Designing a minibinder for a Luteimonas DUF2262 domain-containing protein

Target sequence: MSIFDIWKSKKPKPIDRVELDKLGSVVWSDDDESWQGLVDGISFFIGIDDSSDRPIQPLIDYTESALLNDWLRDAVNAAKDKYAADHPQFADELADLSIESVHVYLRKGSRHLNCHLGYGASDRFWALDFIDYRCTGMGFDT

Starting binder sequence: GEEERRKASLELISKVVSLVLKSGAKTYDEVKRKFEEFDKALRKVLGRELMFIYLAKRRQVLDEFEYRDKEQ

This is the structural model for those sequences.
């Protein structure tokens, strides 16, 4: 569901808890407008699409590919290496970080993934953005 | 308690997003600047998990304005 679609006459009532075959149990949060789950220490949030009262299959498949296969971990490592080559002062900091959470949503027919790095000593809020399988940005907030 | 603080933090995030959307900002750059007015203050009151939730919401809003700018 897009923020800009809030005036639609009817929104589906999201199902509170959904059991996903490979990703496990996910729980709806009205405040987040997403289903939250956890796999291998990574929190994931699947955003609602206005056509469905549950996580849509394209986003489930995308989340599985990112977290249960290796493409996201490989893409994050490649992005870290590129960032560190361009900004050597962050190399040690980035090496200490791993994927902490992902937010997955559909926008204009494309699957988006916002990946946050944590589990390290850095007090910066490092994030990467993906559209489908392509990294479209990497940086931090302070 | 802890559950009450988490709920209040999520409500604060929702209010900030609403304020940005109602601010009159119409382009990607204007929306981004509006969010930046809140980022430092939110860091002071949100824990790490909630800050990442805010930043994800901010990213989703910015994506929408980026698409709008490209359609112009």
């Amino acid at each position: 569901m897009s923020i800009f679609d809030i005036w639609k006459s009817k929104k589906p009532k999201p199902i509170d808890r959904v059991e996903l075959d490979k990703l496990g149990s996910v729980v709806w949060s009205d405040d987040d407008e997403s289903w939250q789950g956890l796999v291998d220490g990574i929190s994931f949030f699947i955003g609602i699409d206005d056509s469905s009262d549950r996580p849509i299959q394209p986003l489930i498949d995308y989340t599985e590919s990112a977290l249960l296969n290796d493409w996201l971990r490989d893409a994050v490592n490649a992005a870290k290496d590129k960032y560190a080559a361009d900004h050597p002062q962050f190399a040690d900091e980035l090496a200490d970080l791993s994927i902490e959470s992902v937010h997955v949503y559909l926008r204009k027919g494309s699957r988006h993934l916002n990946c946050h790095l944590g589990y390290g000593a850095s007090d910066r809020f490092w994030a990467l953005d993906f559209i489908d399988y392509r990294c479209t940005g990497m940086g931090f907030d302070t | 308690g802890e559950e009450e603080r988490r709920k209040a933090s999520l409500e604060l995030i929702s209010k900030v997003v609403s304020l940005v959307l109602k601010s009159g900002a119409k382009t990607y750059d204007e929306v981004k600047r509006k969010f930046e007015e809140f980022d430092k203050a939110l860091r002071k009151v949100l824990g790490r998990e909630l800050m990442f939730i805010y930043l994800a919401k901010r990213r989703q809003v910015l994506d929408e304005f980026e698409y709008r700018d490209k359609e112009q």

The site is a face of the target's strands, where aromatic F45, Y105 and F125 lie among H103, H116 and charged E100, R107, D129 and D141. Loops add D31, D32, K108, D123 and T142. The 72-residue binder has three helices and meets the site mainly through the third.

All structures and binding effects here come from calculation, not experiment. Edits name binder residues, and their contact partners are target residues. Each design is compared with the parent sequence, the best design up to that point.

1. What does S14A+D39F do to the starting binder? It comes out far ahead in the prediction and becomes the parent sequence. On helix 2, D39 sits near the target's like-charged D141, whereas F39 rests against F125, D141 and T142. Position 14, on helix 1, grazes D31 either way. Trading repulsion for aromatic packing is the likely gain, though neither edit is tested alone.

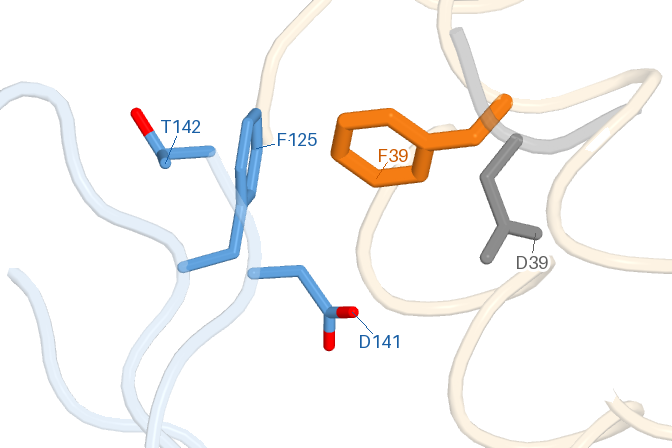
D39F beside target F125, D141 and T142, with the old side chain gray, the new one orange and target residues blue. Only one of the repeated predictions is pictured each time, with dashes for its possible hydrogen bonds; only those that persist from model to model count as bonds in the text.

2. How does L10D+S18F+R59E+E64D fare? Predicted affinity falls steeply, and the binder cannot be placed reliably. In the parent, L10 touches D31, R59 forms a salt bridge with D129, and E64 forms one with R107. Acids at 10 and 59 would face target acids, a plausible cause.

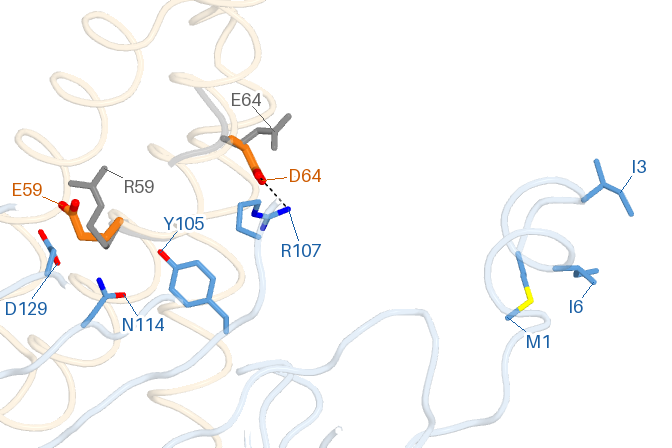
R59E+E64D, with target residues including Y105, R107, N114 and D129.

3. What follows from V17I+F39W+R59D+D63N? The design is predicted to bind far worse. W39 keeps the contacts of F39, and position 17 stays clear of the target. On helix 3, however, D59 puts a negative charge beside D129, and N63 loses the hydrogen bonds of D63 to Y105 and H112. Either could be responsible.

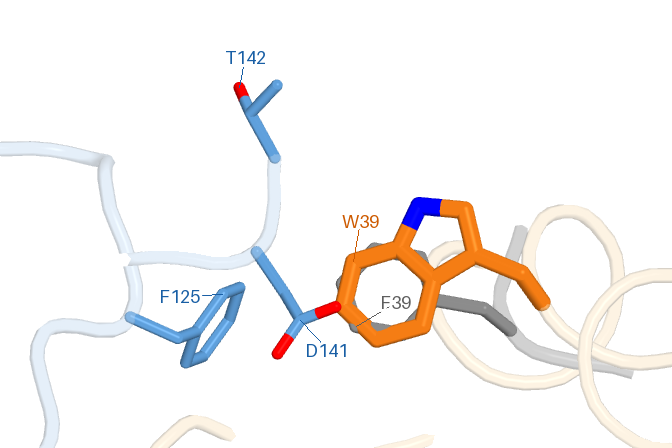
F39W beside target F125, D141 and T142.

4. What about R58L alone, on helix 3? It comes out far behind in the prediction, with no dependable binding position. R58 forms a salt bridge with the target's D141, which leucine cannot do, so that pairing appears to anchor the complex.

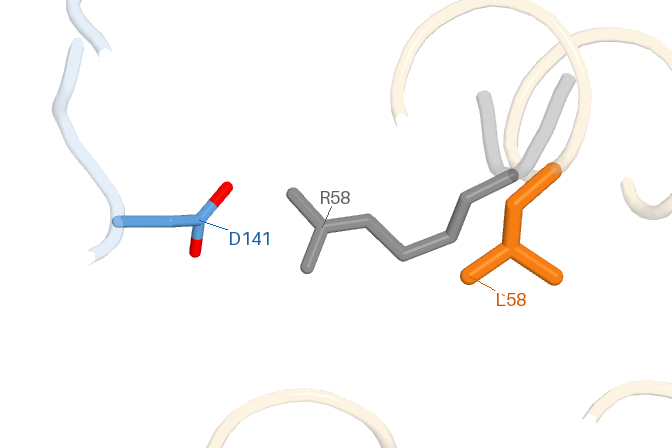
R58L beside target D141.

5. Where does L10F+R43I+R48Q+R59L lead? Predicted affinity drops sharply, and the binder's placement becomes uncertain. The edits remove R43's hydrogen bond to the D123 backbone and the salt bridges from R48 to E100 and R59 to D129. Losing so much positive charge probably suits this acidic surface poorly.

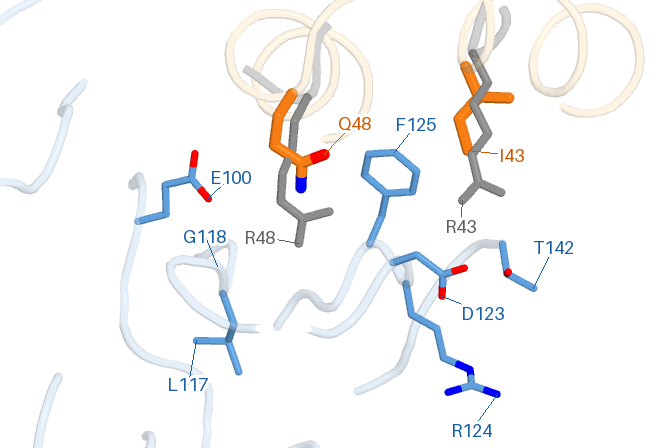
R48Q+R43I laid onto the earlier design's pose, with target residues including E100, D123 and F125.

6. How does helix 3 respond to R58K+R59W+Q60N+E64D? The design is predicted to bind much worse, and the modelled arrangement is unreliable. W59 cannot form a salt bridge with D129, while the other edits shorten side chains that reach D141, Y105 and R107. Lost charge or lost reach could each explain it.

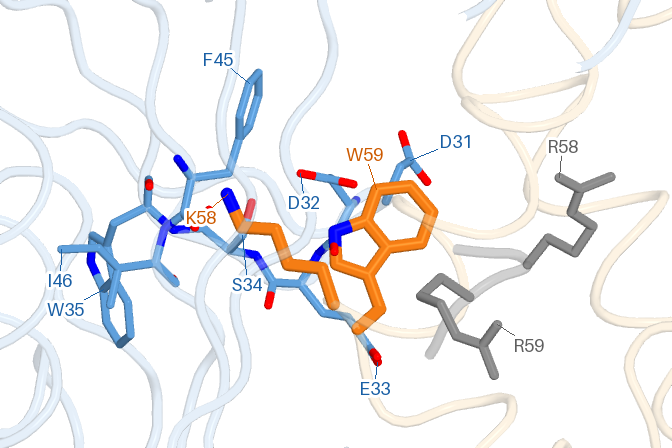
R59W+R58K laid onto the earlier design's pose, with target residues including D31, D32, E33 and F45.

7. What is the effect of E11H+V17L+F39T+R59H? It lands far behind in the prediction. H11 removes a negative charge near D31, but the small T39 loses hold of F125, D141 and T142. H59, likely uncharged, touches D129 without a salt bridge. These losses seem to outweigh any relief.

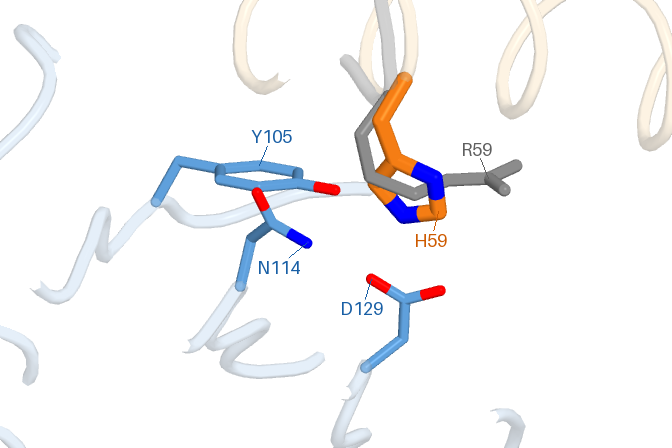
R59H beside target Y105, N114 and D129.

8. What happens with L10K+F39D+K57R+E64K? Predicted affinity falls. K10 gains a salt bridge with D32, but D39 again faces the like-charged D141, and K64 gives up the salt bridge with R107. R57 shifts from D32 toward D31 and E33. Any benefit from the new ion pairs apparently fails to cover the costs.

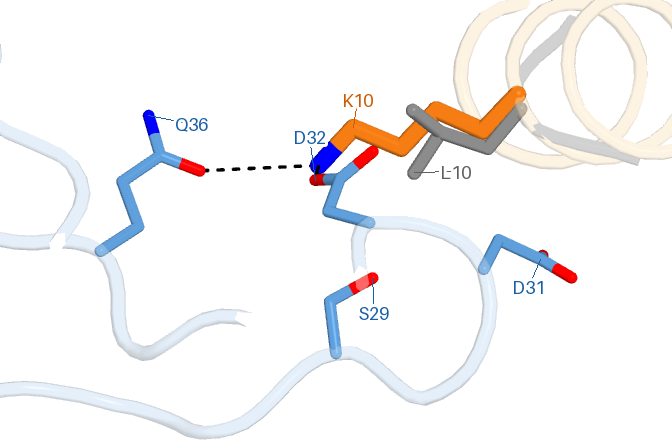
L10K beside target S29, D31, D32 and Q36.

9. How does R48M, early in helix 3, compare? It is predicted to bind worse. Methionine leans against F125 but gives up arginine's salt bridge with E100 and hydrogen bonds to the backbone of L117 and R124. Nonpolar contact seems a poor substitute for that polar network.

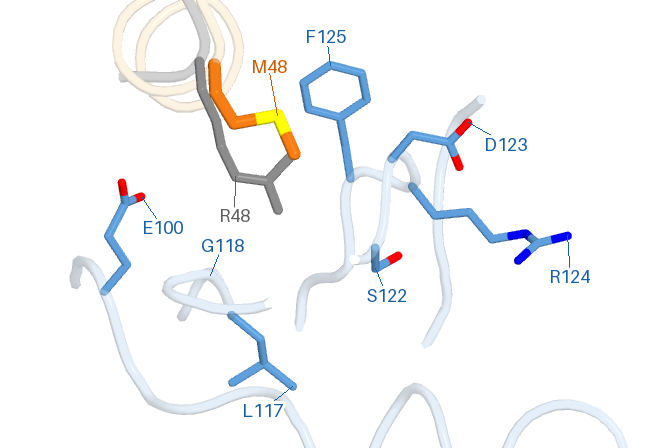
R48M, with target residues including E100, L117, R124 and F125.

10. What do K57R+E64K do on their own? The pair comes out behind in the prediction. R57 trades lysine's contacts with D32 for bonds to E33 and the D31 backbone, and K64 only brushes I6, W7 and R107. The broken salt bridge with R107 is a reasonable suspect, but the edits remain unseparated.

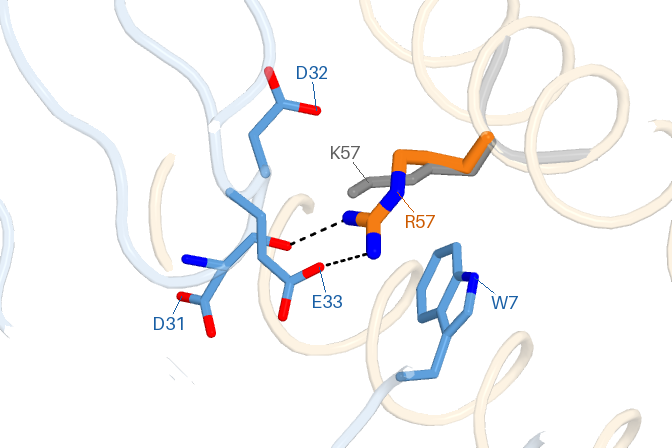
K57R beside target W7, D31, D32 and E33.

11. And L50F, on helix 3? Predicted affinity rises, and this design becomes the parent sequence. Neither side chain has a lasting contact with the target. Elsewhere, binder A14 settles against D31, I53 reaches H103, and F52 gains a backbone hydrogen bond with H116. The larger ring may adjust how the helices sit, but that is an inference.

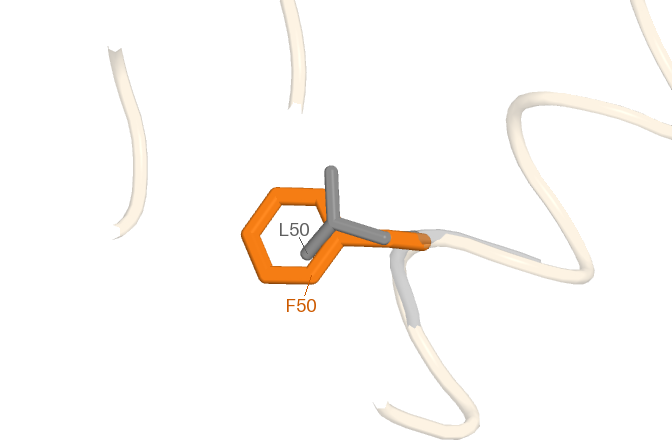
L50F, with no target residue near enough to be drawn.

12. What comes of A14L+R43H? The design is predicted to bind far worse. L14 still touches D31. On helix 2, H43 stays against F125 but loses arginine's contact with T142 and hydrogen bond to the D123 backbone. Histidine may be too short, or leucine too bulky.

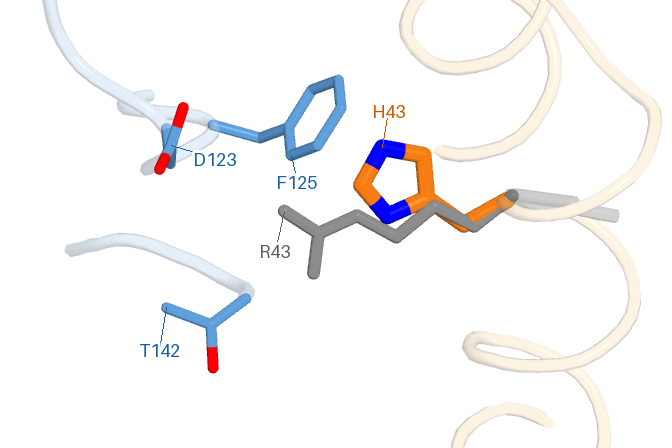
R43H beside target D123, F125 and T142.

13. How does L10T+L55Y+Q60F+Y67W turn out? Predicted affinity falls a long way, leaving no trustworthy model of the complex. In the parent, L55 fits against F125 and D141, and Q60 against Y105, while L10 and Y67 make little contact. Rings at 55 and 60 might crowd the interface.

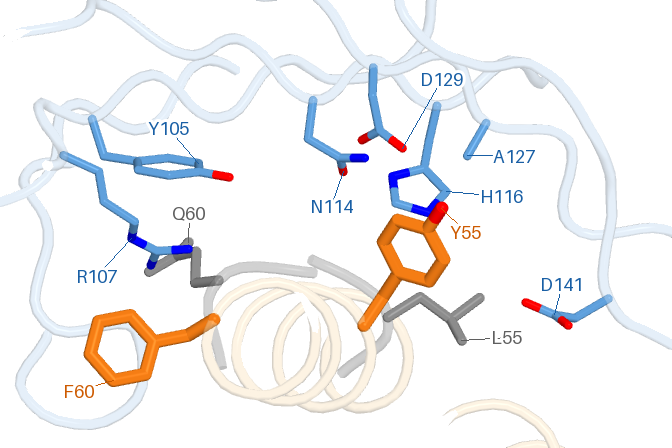
L55Y+Q60F, with target residues including Y105, H116, D129 and D141.

14. What does F52W, on helix 3, bring? It comes out far behind in the prediction. F52 nestles among E100, H116, L117 and F125. Tryptophan adds a hydrogen bond to E100 and reaches W126, but binder I53 loses H103 and L55 loses D141. The bigger ring probably dislodges its neighbours, so a new hydrogen bond need not be a gain.

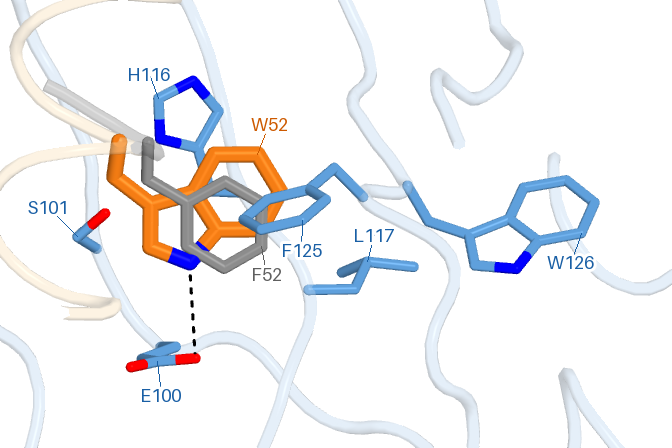
F52W, with target residues including E100, H116, F125 and W126.

15. Next door, what does I53Q do? The design is predicted to bind worse. Isoleucine touches both F45 and H103, while glutamine keeps only F45, and binder K57 loses its salt bridge with D32. A branched, nonpolar side chain appears to suit these rings better than an amide.

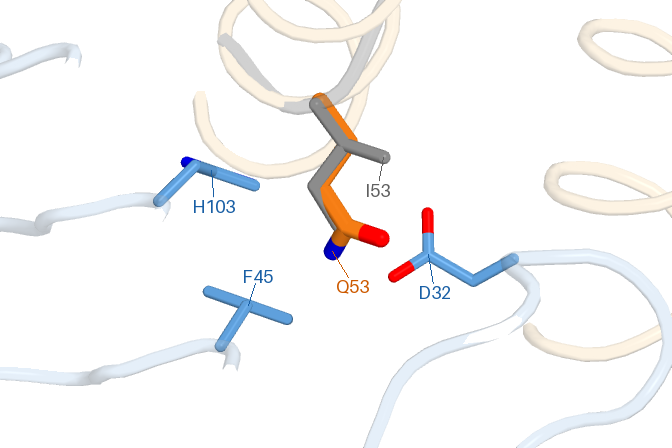
I53Q beside target D32, F45 and H103.

16. How does the binder take K7Q+L55D? Predicted affinity drops heavily, and no binding position is convincing. K7, on helix 1, only skims D31. D55 is the likelier cause, since it would put an acid beside D141 and remove leucine's nonpolar contact with F125.

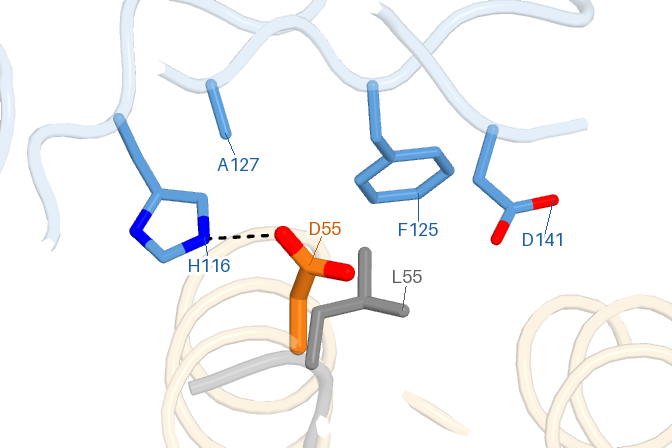
L55D beside target H116, F125, A127 and D141.

17. What results from E11K+K15E+Y28S+Y67E? It comes out ahead in the prediction and becomes the parent sequence. Late in helix 3, E67 forms a salt bridge with K108, where Y67 has no stable contact. On helix 1, K11 lies against the acidic D31, which E11 only grazes. Positions 15 and 28 stay off the target. Better charge matching plausibly helps, though no edit is isolated.

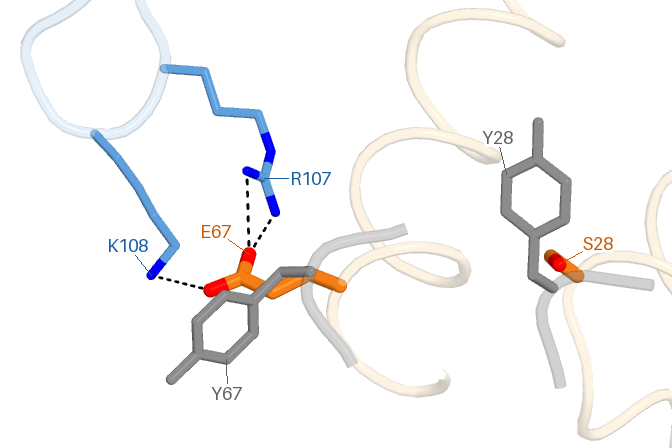
Y67E+Y28S, with target R107 and K108.

18. What does K57L change? The design is predicted to bind worse. Leucine still touches D32 but cannot supply lysine's salt bridge or its hydrogen bond to that residue's backbone. This acidic loop seems to need a charged partner.

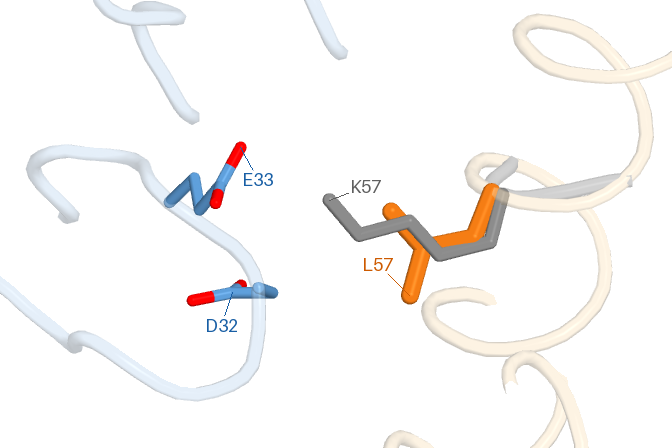
K57L beside target D32 and E33.

The best overall is design 17, which carries E11K+S14A+K15E+Y28S+D39F+L50F+Y67E. It is predicted to bind far better than the start, and its interface is modelled with confidence.

Final binder sequence: GEEERRKASLKLIAEVVSLVLKSGAKTSDEVKRKFEEFFKALRKVLGREFMFIYLAKRRQVLDEFEERDKEQ

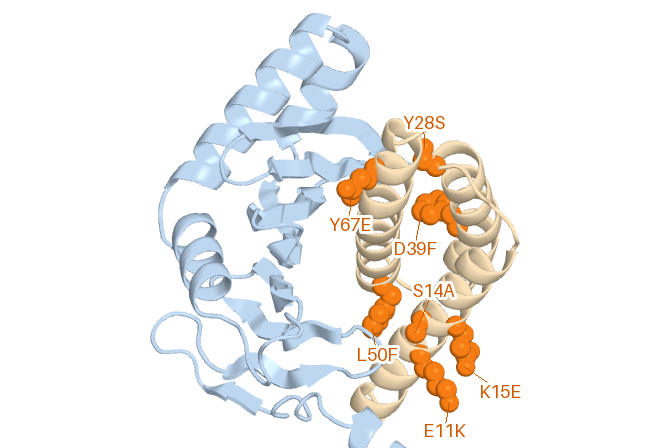
The whole final complex, with the target pale blue, the binder pale orange and side chains that differ from the start as orange spheres.

For this target, the predictions favor a close-fitting nonpolar centre: binder F39, F52 and L55 around the target's F125, and I53 against F45 and H103. Phenylalanine at 50 appears to help indirectly. Around that centre they favor positive side chains facing target acids: R48 with E100, K57 with D32 and R58 with D141, each supported by a single edit. Grouped edits also point to R59 with D129, R43 at the D123 backbone, and acidic E64 and E67 opposite R107 and K108.

The predictions argue against tryptophan at 52, glutamine at 53 and nonpolar replacements at 48, 57 or 58. On less direct evidence, they also discourage acids at 39, 55 or 59, where the target already carries negative charge.